The target is the competence protein ComFB from Spirochaetota, possibly a single domain of it: MSIKDSYDFQNLVNETERLVLEHLEKELQKDYAKDFCKCQECVLDMAAYALNSLKPVYRVSLLGKLYAHNLDDTEYGEEVSSAVRKAVLKIAENPSHD

The starting antibody Fv, numbered sequentially along each chain, is: VH: EVKLVESGGGLVQPGGSLKLSCATSGFTFSKSIMYWVRQNSEKRLEWVAFILGSGGRAFYADIVKGRFTISRDNAKNTLYLQMSRLKSEDTAMYYCTRVETVILDSGILVFYLDDWGQGTLVTVSA VL: DIQMTQTTSSLSASLGDRVTISCRASQDVLKNVNWYQQKPDGTVKLLIFYASNLASGVPSRFSGSGSGTDYSLTISNLEQEDIATYFCQQRYDLQQTFGGGTKLEIL

This is the structural model for those sequences.
């Protein structure tokens, strides 16, 4: 019997993952990254590297889903941007594939 | 200093229209989620509408949907509420407020109504 | 819609007293409850957010608690300036609702 059978986790949502993916999309469009590898494995590595360097942020309300874009306008949004840029540069140096 | 000043209230007949304004200063208006909340004659508080920052998506309480329109002019740092087909139940003090964002030590994201204006009175009476 | 019920519509207390104002949600709101103070002149300010967090500039004699469906605001060492009406609000879902308010008078 799993904990998911006893508790409702629909309202425990990781907003950091969403922000990282949105910032990564924008970061990979920048000129300095135009020639970097953007294969499935490299992009997943970039996302994971960024996520592992951030304190995750969660929401526990349905209303918070509608507000999620406001995080970009906070100090946390700047931390996400920085972590994503670092991850792109790091993975570009050491691609995880041949 | 954050300031929110509502205006445009008044006496209006049922079925009429009215446009409220909220002049703001002291914060980056274009990045803020803005709210209208009203307090009726029985002193009950009711959420009316909110509007996201840039991009301007709007959300409404069921009791005003289709009759009220929230909007913003980021160049003028001003929030609006266009009210149409007014009913006696819409009689209230209308407050403008803004949302603050806090990330708790636990990592939980919280949003709350921090700054409230003084209100502007709307009276719908035959 | 989630109903927020403040069963006590008014209460009286003496300076220095400790009072507790209750608020019940019709379903679990996962601590997404805020408390507001409305002074007699109509000004409104936030006191407590996310059930128990004190808003900036609010005296420490105010505290909030609760979980699930049952929430409360406690005011210790009542002062004259605490004459006001106190409202709870759920911010769990889109149709955000307020309690009916509890008016505090000081004898």
């Amino acid at each position: 019997m799993s904990i998911k059978d006893s508790y409702d986790f629909q309202n425990l949502v990781n907003e950091t993952e969403r922000l990282v993916l949105e910032h990564l999309e924008k970061e990979l469009q920048k000129d300095y990254a135009k020639d970097f590898c953007k294969c499935q494995e490299c992009v997943l590595d970039m996302a994971a590297y960024a996520l592992n360097s951030l304190k995750p942020v969660y929401r526990v309300s349905l209303l918070g889903k509608l507000y999620a874009h406001n995080l970009d306008d906070t100090e946390y949004g700047e931390e996400v941007s920085s972590a994503v840029r670092k991850a792109v540069l790091k993975i570009a140096e050491n691609p995880s594939h041949d | 200093e954050v300031k929110l000043v509502e205006s445009g209230g008044g006496l209006v007949q049922p079925g009429g229209s009215l446009k409220l304004s909220c002049a703001t200063s002291g914060f980056t208006f274009s990045k803020s989620i803005m709210y209208w909340v009203r307090q009726n004659s029985e002193k009950r508080l009711e959420w009316v509408a909110f509007i996201l920052g840039s991009g301007g998506r709007a959300f409404y309480a069921d009791i005003v949907k289709g009759r009220f329109t929230i909007s913003r002019d980021n160049a003028k740092n001003t929030l609006y509420l266009q009210m149409s087909r007014l009913k006696s139940e819409d009689t209230a003090m209308y407050y403008c407020t803004r949302v603050e964002t806090v990330i708790l030590d636990s990592g939980i994201l919280v949003f709350y109504l921090d700054d409230w204006g003084q209100g502007t009175l709307v009276t719908v009476s035959a | 819609d989630i109903q927020m019920t403040q069963t006590t519509s008014s209460l009286s207390a003496s300076l220095g007293d400790r009072v507790t104002i209750s608020c019940r949600a019709s379903q679990d709101v996962l601590k997404n409850v805020n408390w507001y103070q409305q002074k007699p002149d109509g000004t409104v300010k936030l006191l407590i957010f996310y059930a128990s967090n004190l808003a900036s500039g609010v005296p420490s004699r105010f505290s909030g608690s609760g979980s699930g469906t049952d929430y409360s605001l406690t005011i210790s060492n009542l002062e004259q300036e605490d004459i006001a009406t106190y409202f709870c609000q759920q911010r769990y879902d889109l149709q955000q609702t307020f309690g009916g308010g509890t008016k505090l008078e000081i004898l």

Every structure and binding effect described here is a computer prediction, not a laboratory measurement.

Does heavy-chain Leu52Phe + Gly55Thr + Val99Ala make the association less stable? In CDR-H2, Leu52 grazes target Leu66 and Gly55 has no steady partner; Val99, in CDR-H3, brushes target Tyr67. No, the predicted association becomes more stable, and this design becomes the reference, the base for further mutations. Phe52 packs against target Leu66, Tyr67 and Asn70, while Thr55 and Ala99 make only faint contact. The larger ring plausibly covers this helix better, though the three mutations share the credit.

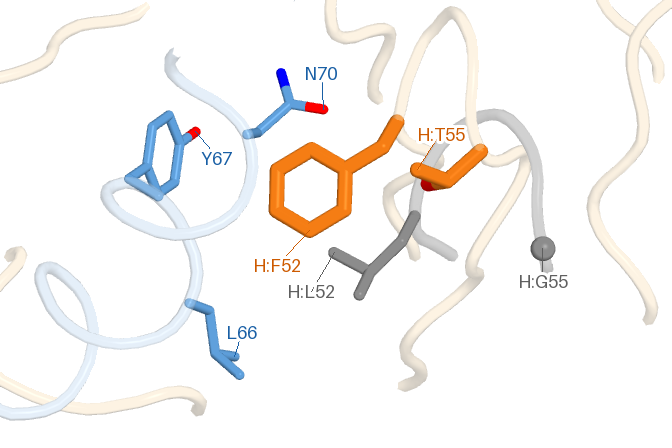
Heavy-chain Leu52Phe + Gly55Thr by target Leu66, Tyr67 and Asn70, with old side chains gray, new ones orange and target residues blue. The close-ups each come from a single predicted structure, whose polar contacts are dashed; the text goes by what most predictions agree on, which may be fewer bonds.

Does heavy-chain Ser54Gln + Ile103Ser + Leu104Glu gain or lose affinity? Ser54 hydrogen-bonds to target Asp73 through both backbone and side chain, Ile103 rests on target Val57 and Tyr76, and Leu104 skims target Lys55. It loses a great deal of predicted affinity. Gln54 keeps only the backbone bond, and Glu104 forms no salt bridge. Ser103 seems too small and polar to cover the hydrophobic patch.

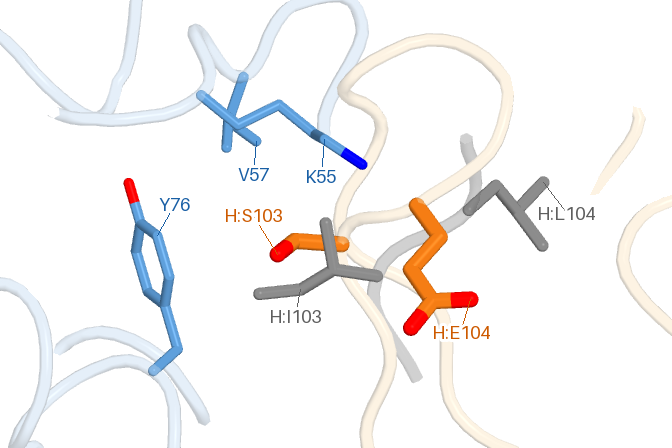
Heavy-chain Ile103Ser + Leu104Glu near target Lys55, Val57 and Tyr76.

Would heavy-chain Ser54Asn + Ser106Tyr damage the interface? Ser54 holds target Asp73, while Ser106 lightly touches target Lys55 and Tyr58. Yes, binding is predicted to suffer. Asn54 lies against Asp73 without the side-chain hydrogen bond, and Tyr106 finds little to touch. A small hydroxyl may suit this carboxylate better than an amide.

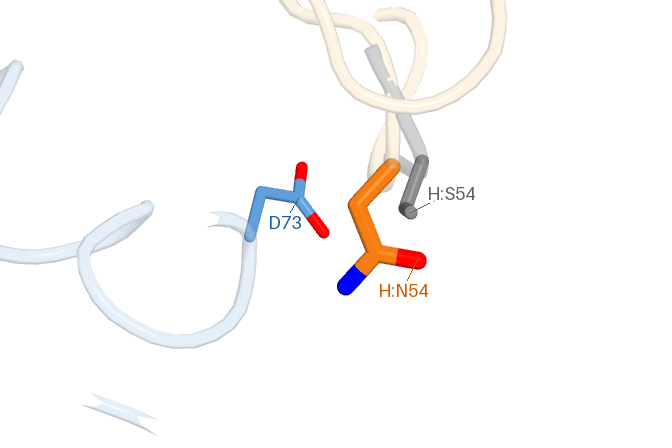
Heavy-chain Ser54Asn beside target Asp73.

Is the complex less stable with heavy-chain Phe50Ile + light-chain Arg91Asp? Both original residues lean on target Leu63, and Arg91, in CDR-L3, also hydrogen-bonds to target Tyr67. No, it is modelled as more stable, and this design is the new reference. Asp91 makes little contact, but heavy-chain Ile50 and Ala99 now pack on Tyr67, and the heavy-chain Gly53 backbone bonds to target Asn70. Removing two bulky side chains may let the helix settle more snugly.

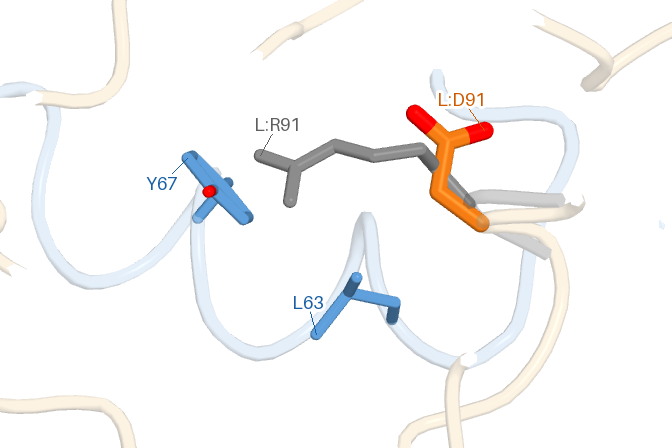
Light-chain Arg91Asp near target Leu63 and Tyr67.

Does light-chain Asn32Arg + Asp91Ile raise or lower affinity? Asn32, in CDR-L1, hydrogen-bonds to the backbone of target Val60; Asp91 grazes target Ser61 and Leu63. Predicted affinity falls sharply. The Val60 bond disappears, and light-chain Tyr92 loses bonds to target Asn11 and Leu62. Arginine is probably too long for a spot that a short amide fits, and Ile91 adds little contact.

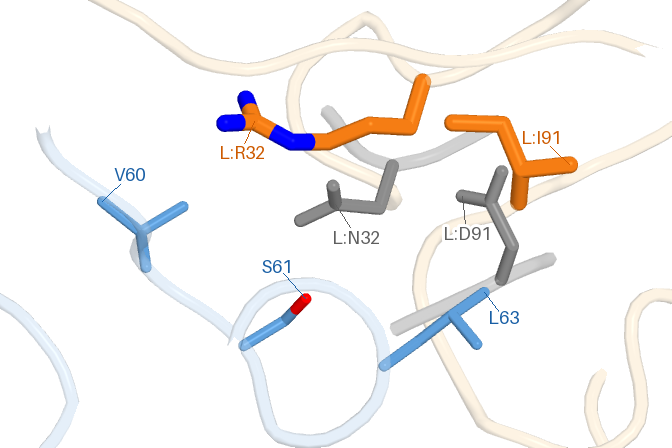
Light-chain Asn32Arg + Asp91Ile near target Val60, Ser61 and Leu63.

Is the interface harmed by heavy-chain Asp105Glu + light-chain Asp93Glu + Leu94Pro? Asp105 bonds through its backbone to target Lys55. Asp93 and Leu94 both skim target Leu63, with Leu62 and Leu66 as their other respective neighbours. No, predicted binding holds, and the reference stays. Glu105 keeps the backbone bond and Glu93 remains peripheral. Pro94 nestles against all three leucines, yet the extra contact brings no net gain.

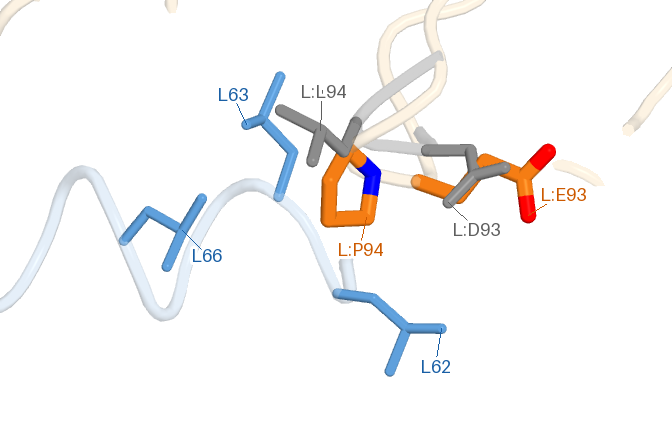
Light-chain Leu94Pro + Asp93Glu by target Leu62, Leu63 and Leu66.

Does heavy-chain Ile108Leu + light-chain Asp91Leu destabilize the complex? Ile108, in CDR-H3, sits on target Val60, and Asp91 hardly reaches target Ser61 and Leu63. Yes, the computed association is less stable. Leu108 meets both Tyr58 and Val60 of the target, and Leu91 packs on Leu63. These contacts look favorable and do not explain the loss.

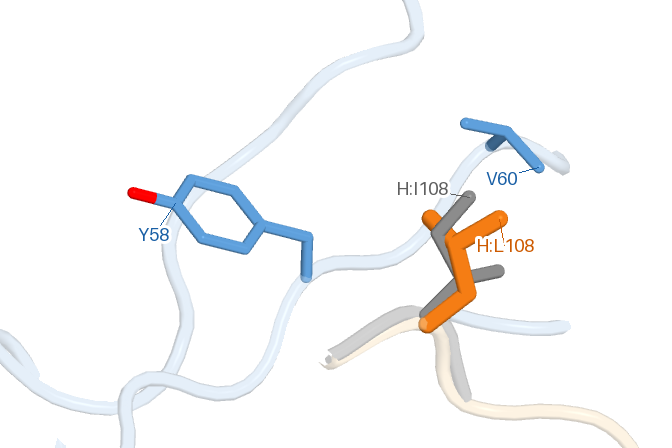
Heavy-chain Ile108Leu by target Tyr58 and Val60.

Is affinity gained or lost with heavy-chain Tyr35Gln + Thr101Asn + Asp105Leu? Tyr35, in CDR-H1, hydrogen-bonds to target Tyr67, which Thr101 brushes, and the Asp105 backbone holds target Lys55. The model predicts a loss. Gln35 still bonds to Tyr67 and Asn101 makes only glancing contacts, but Leu105 lets go of the target. The missing bond or the missing aromatic ring could be responsible.

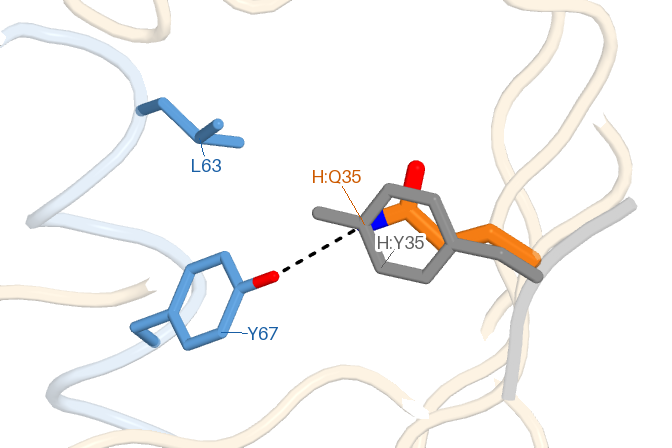
Heavy-chain Tyr35Gln near target Leu63 and Tyr67.

Would heavy-chain Tyr35Ser + Ser54Thr + light-chain Leu30Asn hurt binding? Tyr35 and Ser54 hydrogen-bond to target Tyr67 and Asp73 respectively, and Leu30 rests against target Asn11. Yes, binding is expected to weaken. Thr54 preserves the Asp73 bonds and Asn30 finds the target Val60 backbone. Ser35, however, appears too short to reach Tyr67, and heavy-chain Gly53 loses its bond to target Asn70.

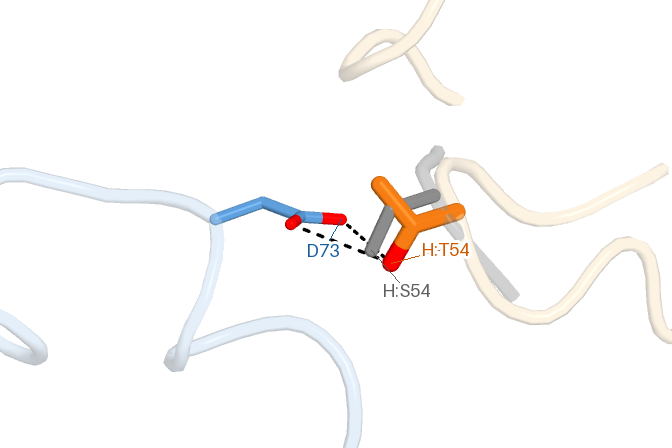
Heavy-chain Ser54Thr beside target Asp73.

Does heavy-chain Lys31Leu + Phe52Asn + light-chain Tyr92His loosen the association? Lys31 lies against target Asp73, and Phe52 covers target Leu66, Tyr67 and Asn70. Tyr92 hydrogen-bonds to target Asn11 and pairs backbones with target Leu62 and Leu63. Yes, predicted stability drops. Leu31 and Asn52 make new hydrogen bonds to Asn70, but Asn52 leaves Tyr67, and His92 keeps the backbone pairing without the Asn11 bond. The new polar contacts apparently cannot repay those losses.

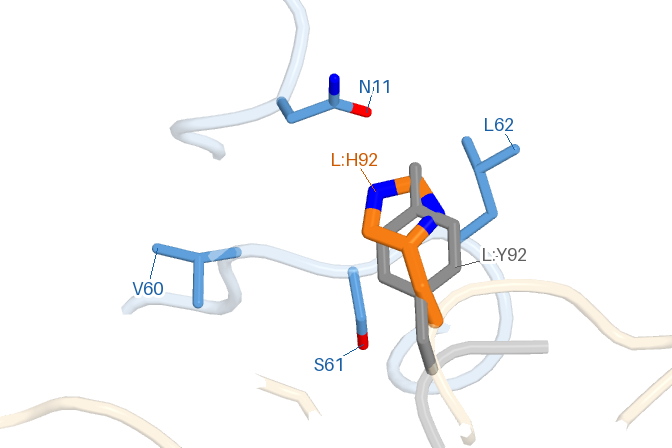
Light-chain Tyr92His near target Asn11, Val60, Ser61 and Leu62.

Does heavy-chain Arg57Asn + Asp105Met + Ile108Tyr gain or lose affinity? Arg57 skims target Leu66, the Asp105 backbone bonds to target Lys55, and Ile108 contacts target Val60. Neither: predicted affinity is conserved, and the reference is unchanged. Asn57 drifts clear, Met105 retains the backbone bond, and Tyr108 spans target Tyr58 and Val60. This suggests that the charge at position 105 is dispensable and that 108 has room for a ring.

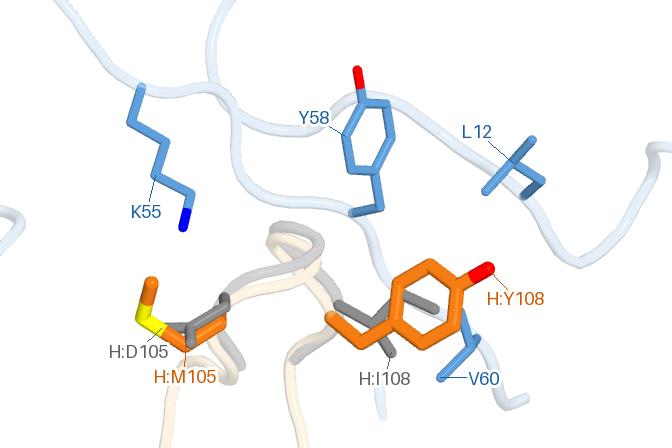
Heavy-chain Ile108Tyr + Asp105Met near target Leu12, Lys55, Tyr58 and Val60.

Is heavy-chain Phe52Gln + light-chain Asn32Asp damaging to the interface? Phe52 spreads across target Leu66, Tyr67 and Asn70, while Asn32 bonds to the target Val60 backbone. Yes, predicted binding suffers badly. Gln52 holds on to Leu66 alone, and Asp32 loses the Val60 bond. Aspartate matches asparagine in size but cannot donate a hydrogen bond, so a backbone carbonyl would be a poor partner for it.

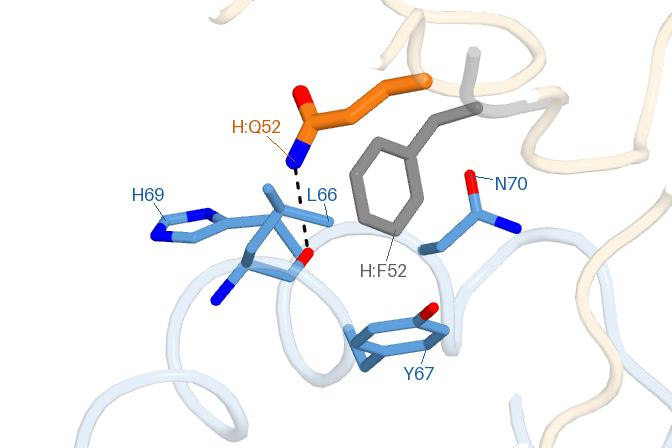
Heavy-chain Phe52Gln near target Leu66, Tyr67, His69 and Asn70.

Is the association weakened by heavy-chain Thr101Glu + Tyr112Pro + light-chain Leu30Asn? Thr101 grazes target Tyr67, Tyr112 has no lasting target contact, and Leu30 touches target Asn11. Yes, it is modelled as far less stable. Glu101 only brushes target Leu71 and Thr74, Pro112 stays clear, and Asn30 bonds to the target Val60 backbone. Heavy-chain Ile50, Ala99 and Leu109 all come off Tyr67, perhaps because the proline or the new charge distorts CDR-H3.

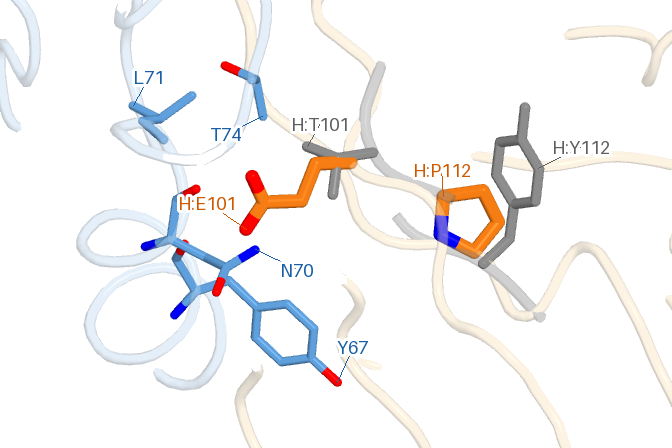
Heavy-chain Thr101Glu + Tyr112Pro with target Tyr67, Asn70, Leu71 and Thr74.

Does affinity rise or fall with heavy-chain Leu104Val + Ile108Val? Leu104 just reaches target Lys55, and Ile108 packs against target Val60. It falls in the prediction. Both valines keep the same partners, so the contacts offer no clear explanation, though shorter side chains may bury less surface.

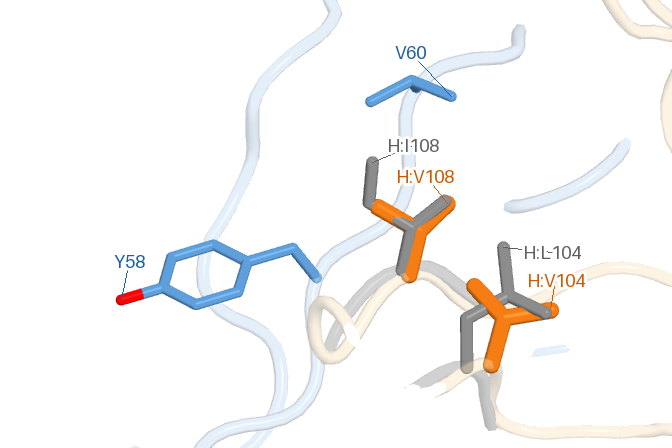
Heavy-chain Ile108Val + Leu104Val near target Tyr58 and Val60.

Would heavy-chain Ser106Arg + Ile108Val + light-chain Tyr50Arg impair the interface? Ser106 brushes target Tyr58, while Ile108 and the CDR-L2 residue Tyr50 both press on target Val60. Yes, expected binding is much poorer. Val108 stays on Val60, but Arg50 scarcely touches it, and Arg106 sits near the like-charged target Lys55. Replacing a ring with a charge probably leaves the hydrophobic valine poorly covered.

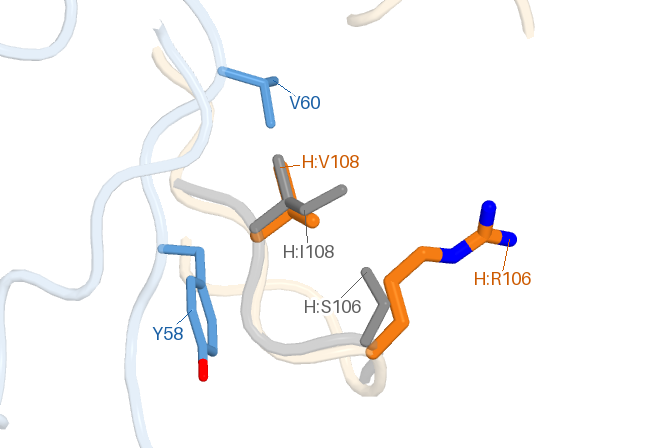
Heavy-chain Ile108Val + Ser106Arg near target Tyr58 and Val60.

Does heavy-chain Tyr35Arg + Asp105Gly make the complex less stable? Tyr35 hydrogen-bonds to target Tyr67, and Asp105 uses its backbone to hold target Lys55. Yes, computed stability is much lower. Gly105 keeps its bond, but Arg35 has no steady partner, and heavy-chain Phe52 and Gly53 both slip off target Asn70. Arginine may disturb the fit around the helix, and glycine may make the loop floppier.

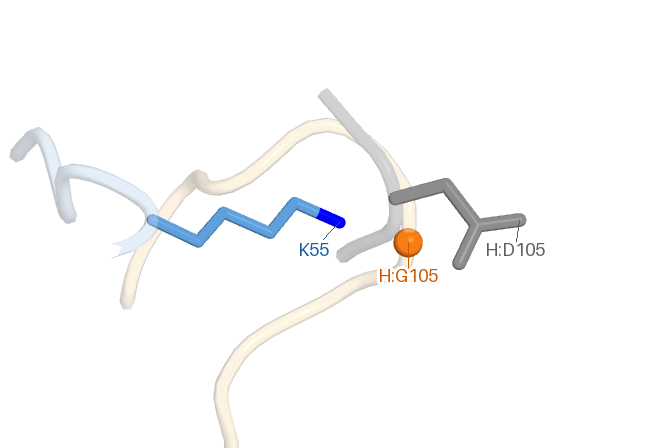
Heavy-chain Asp105Gly beside target Lys55.

Does light-chain Leu30Asn + Asp91Met gain or lose affinity? Leu30 lies on target Asn11, and Asp91 skims target Ser61 and Leu63. Neither: modelled affinity is about the same, so the reference stands. Asn30 bonds to the target Val60 backbone, and Met91 packs on Leu63. Position 91 therefore seems not to require a negative charge, and Leu30Asn alone is unlikely to explain the earlier losses that included it.

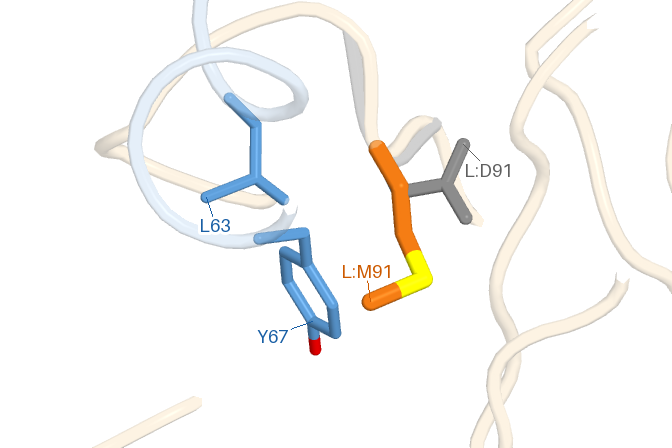
Light-chain Asp91Met near target Leu63 and Tyr67.

The best design overall carries heavy-chain Phe50Ile + Leu52Phe + Gly55Thr + Val99Ala and light-chain Arg91Asp. It is predicted to bind far better than the start, with moderate confidence in the modelled interface. Its sequence is: VH: EVKLVESGGGLVQPGGSLKLSCATSGFTFSKSIMYWVRQNSEKRLEWVAIIFGSTGRAFYADIVKGRFTISRDNAKNTLYLQMSRLKSEDTAMYYCTRAETVILDSGILVFYLDDWGQGTLVTVSA VL: DIQMTQTTSSLSASLGDRVTISCRASQDVLKNVNWYQQKPDGTVKLLIFYASNLASGVPSRFSGSGSGTDYSLTISNLEQEDIATYFCQQDYDLQQTFGGGTKLEIL

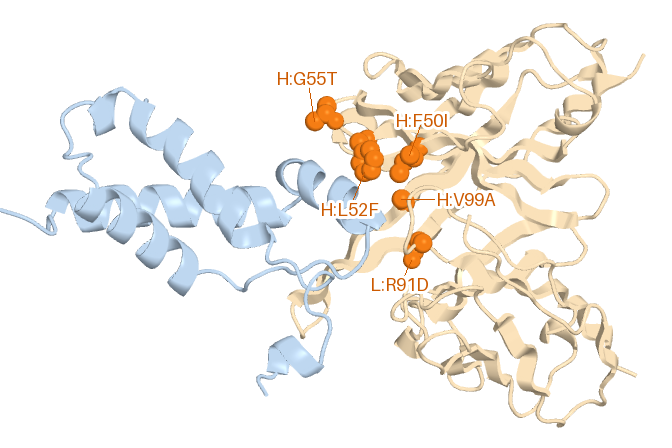
The whole final complex, with the target pale blue, the binder pale orange and side chains that differ from the start as orange spheres.

What does this target want? The predictions favor close, largely hydrophobic packing on its helix around Leu63, Leu66, Tyr67 and Asn70. On the heavy chain, that means an aromatic ring at 52, compact nonpolar residues at 50 and 99, and Leu109 and Phe111 against Tyr67. Tyr35 hydrogen-bonds to that same tyrosine, and a small hydroxyl at 54 suits target Asp73.

Along the target's loop from Lys55 to Ser61, the predictions favor backbone hydrogen bonds from heavy-chain 105, 107 and 109, plus a short amide at light-chain 32. Heavy-chain Ile103 covers target Val57 and Tyr76, while a sizeable nonpolar or aromatic residue at heavy-chain 108 joins light-chain Tyr50 over Val60. Light-chain Tyr92 ties target Asn11 to the same site as Leu62 and Leu63.

Since mutations came in groups, individual blame is uncertain. Still, the predictions argue against replacing heavy-chain Tyr35 or Ser54, putting polar residues at heavy-chain 52 or 103, shrinking heavy-chain 108, or charging light-chain 32 or 50. Extra contacts alone are a poor guide, as several designs add them without any predicted gain.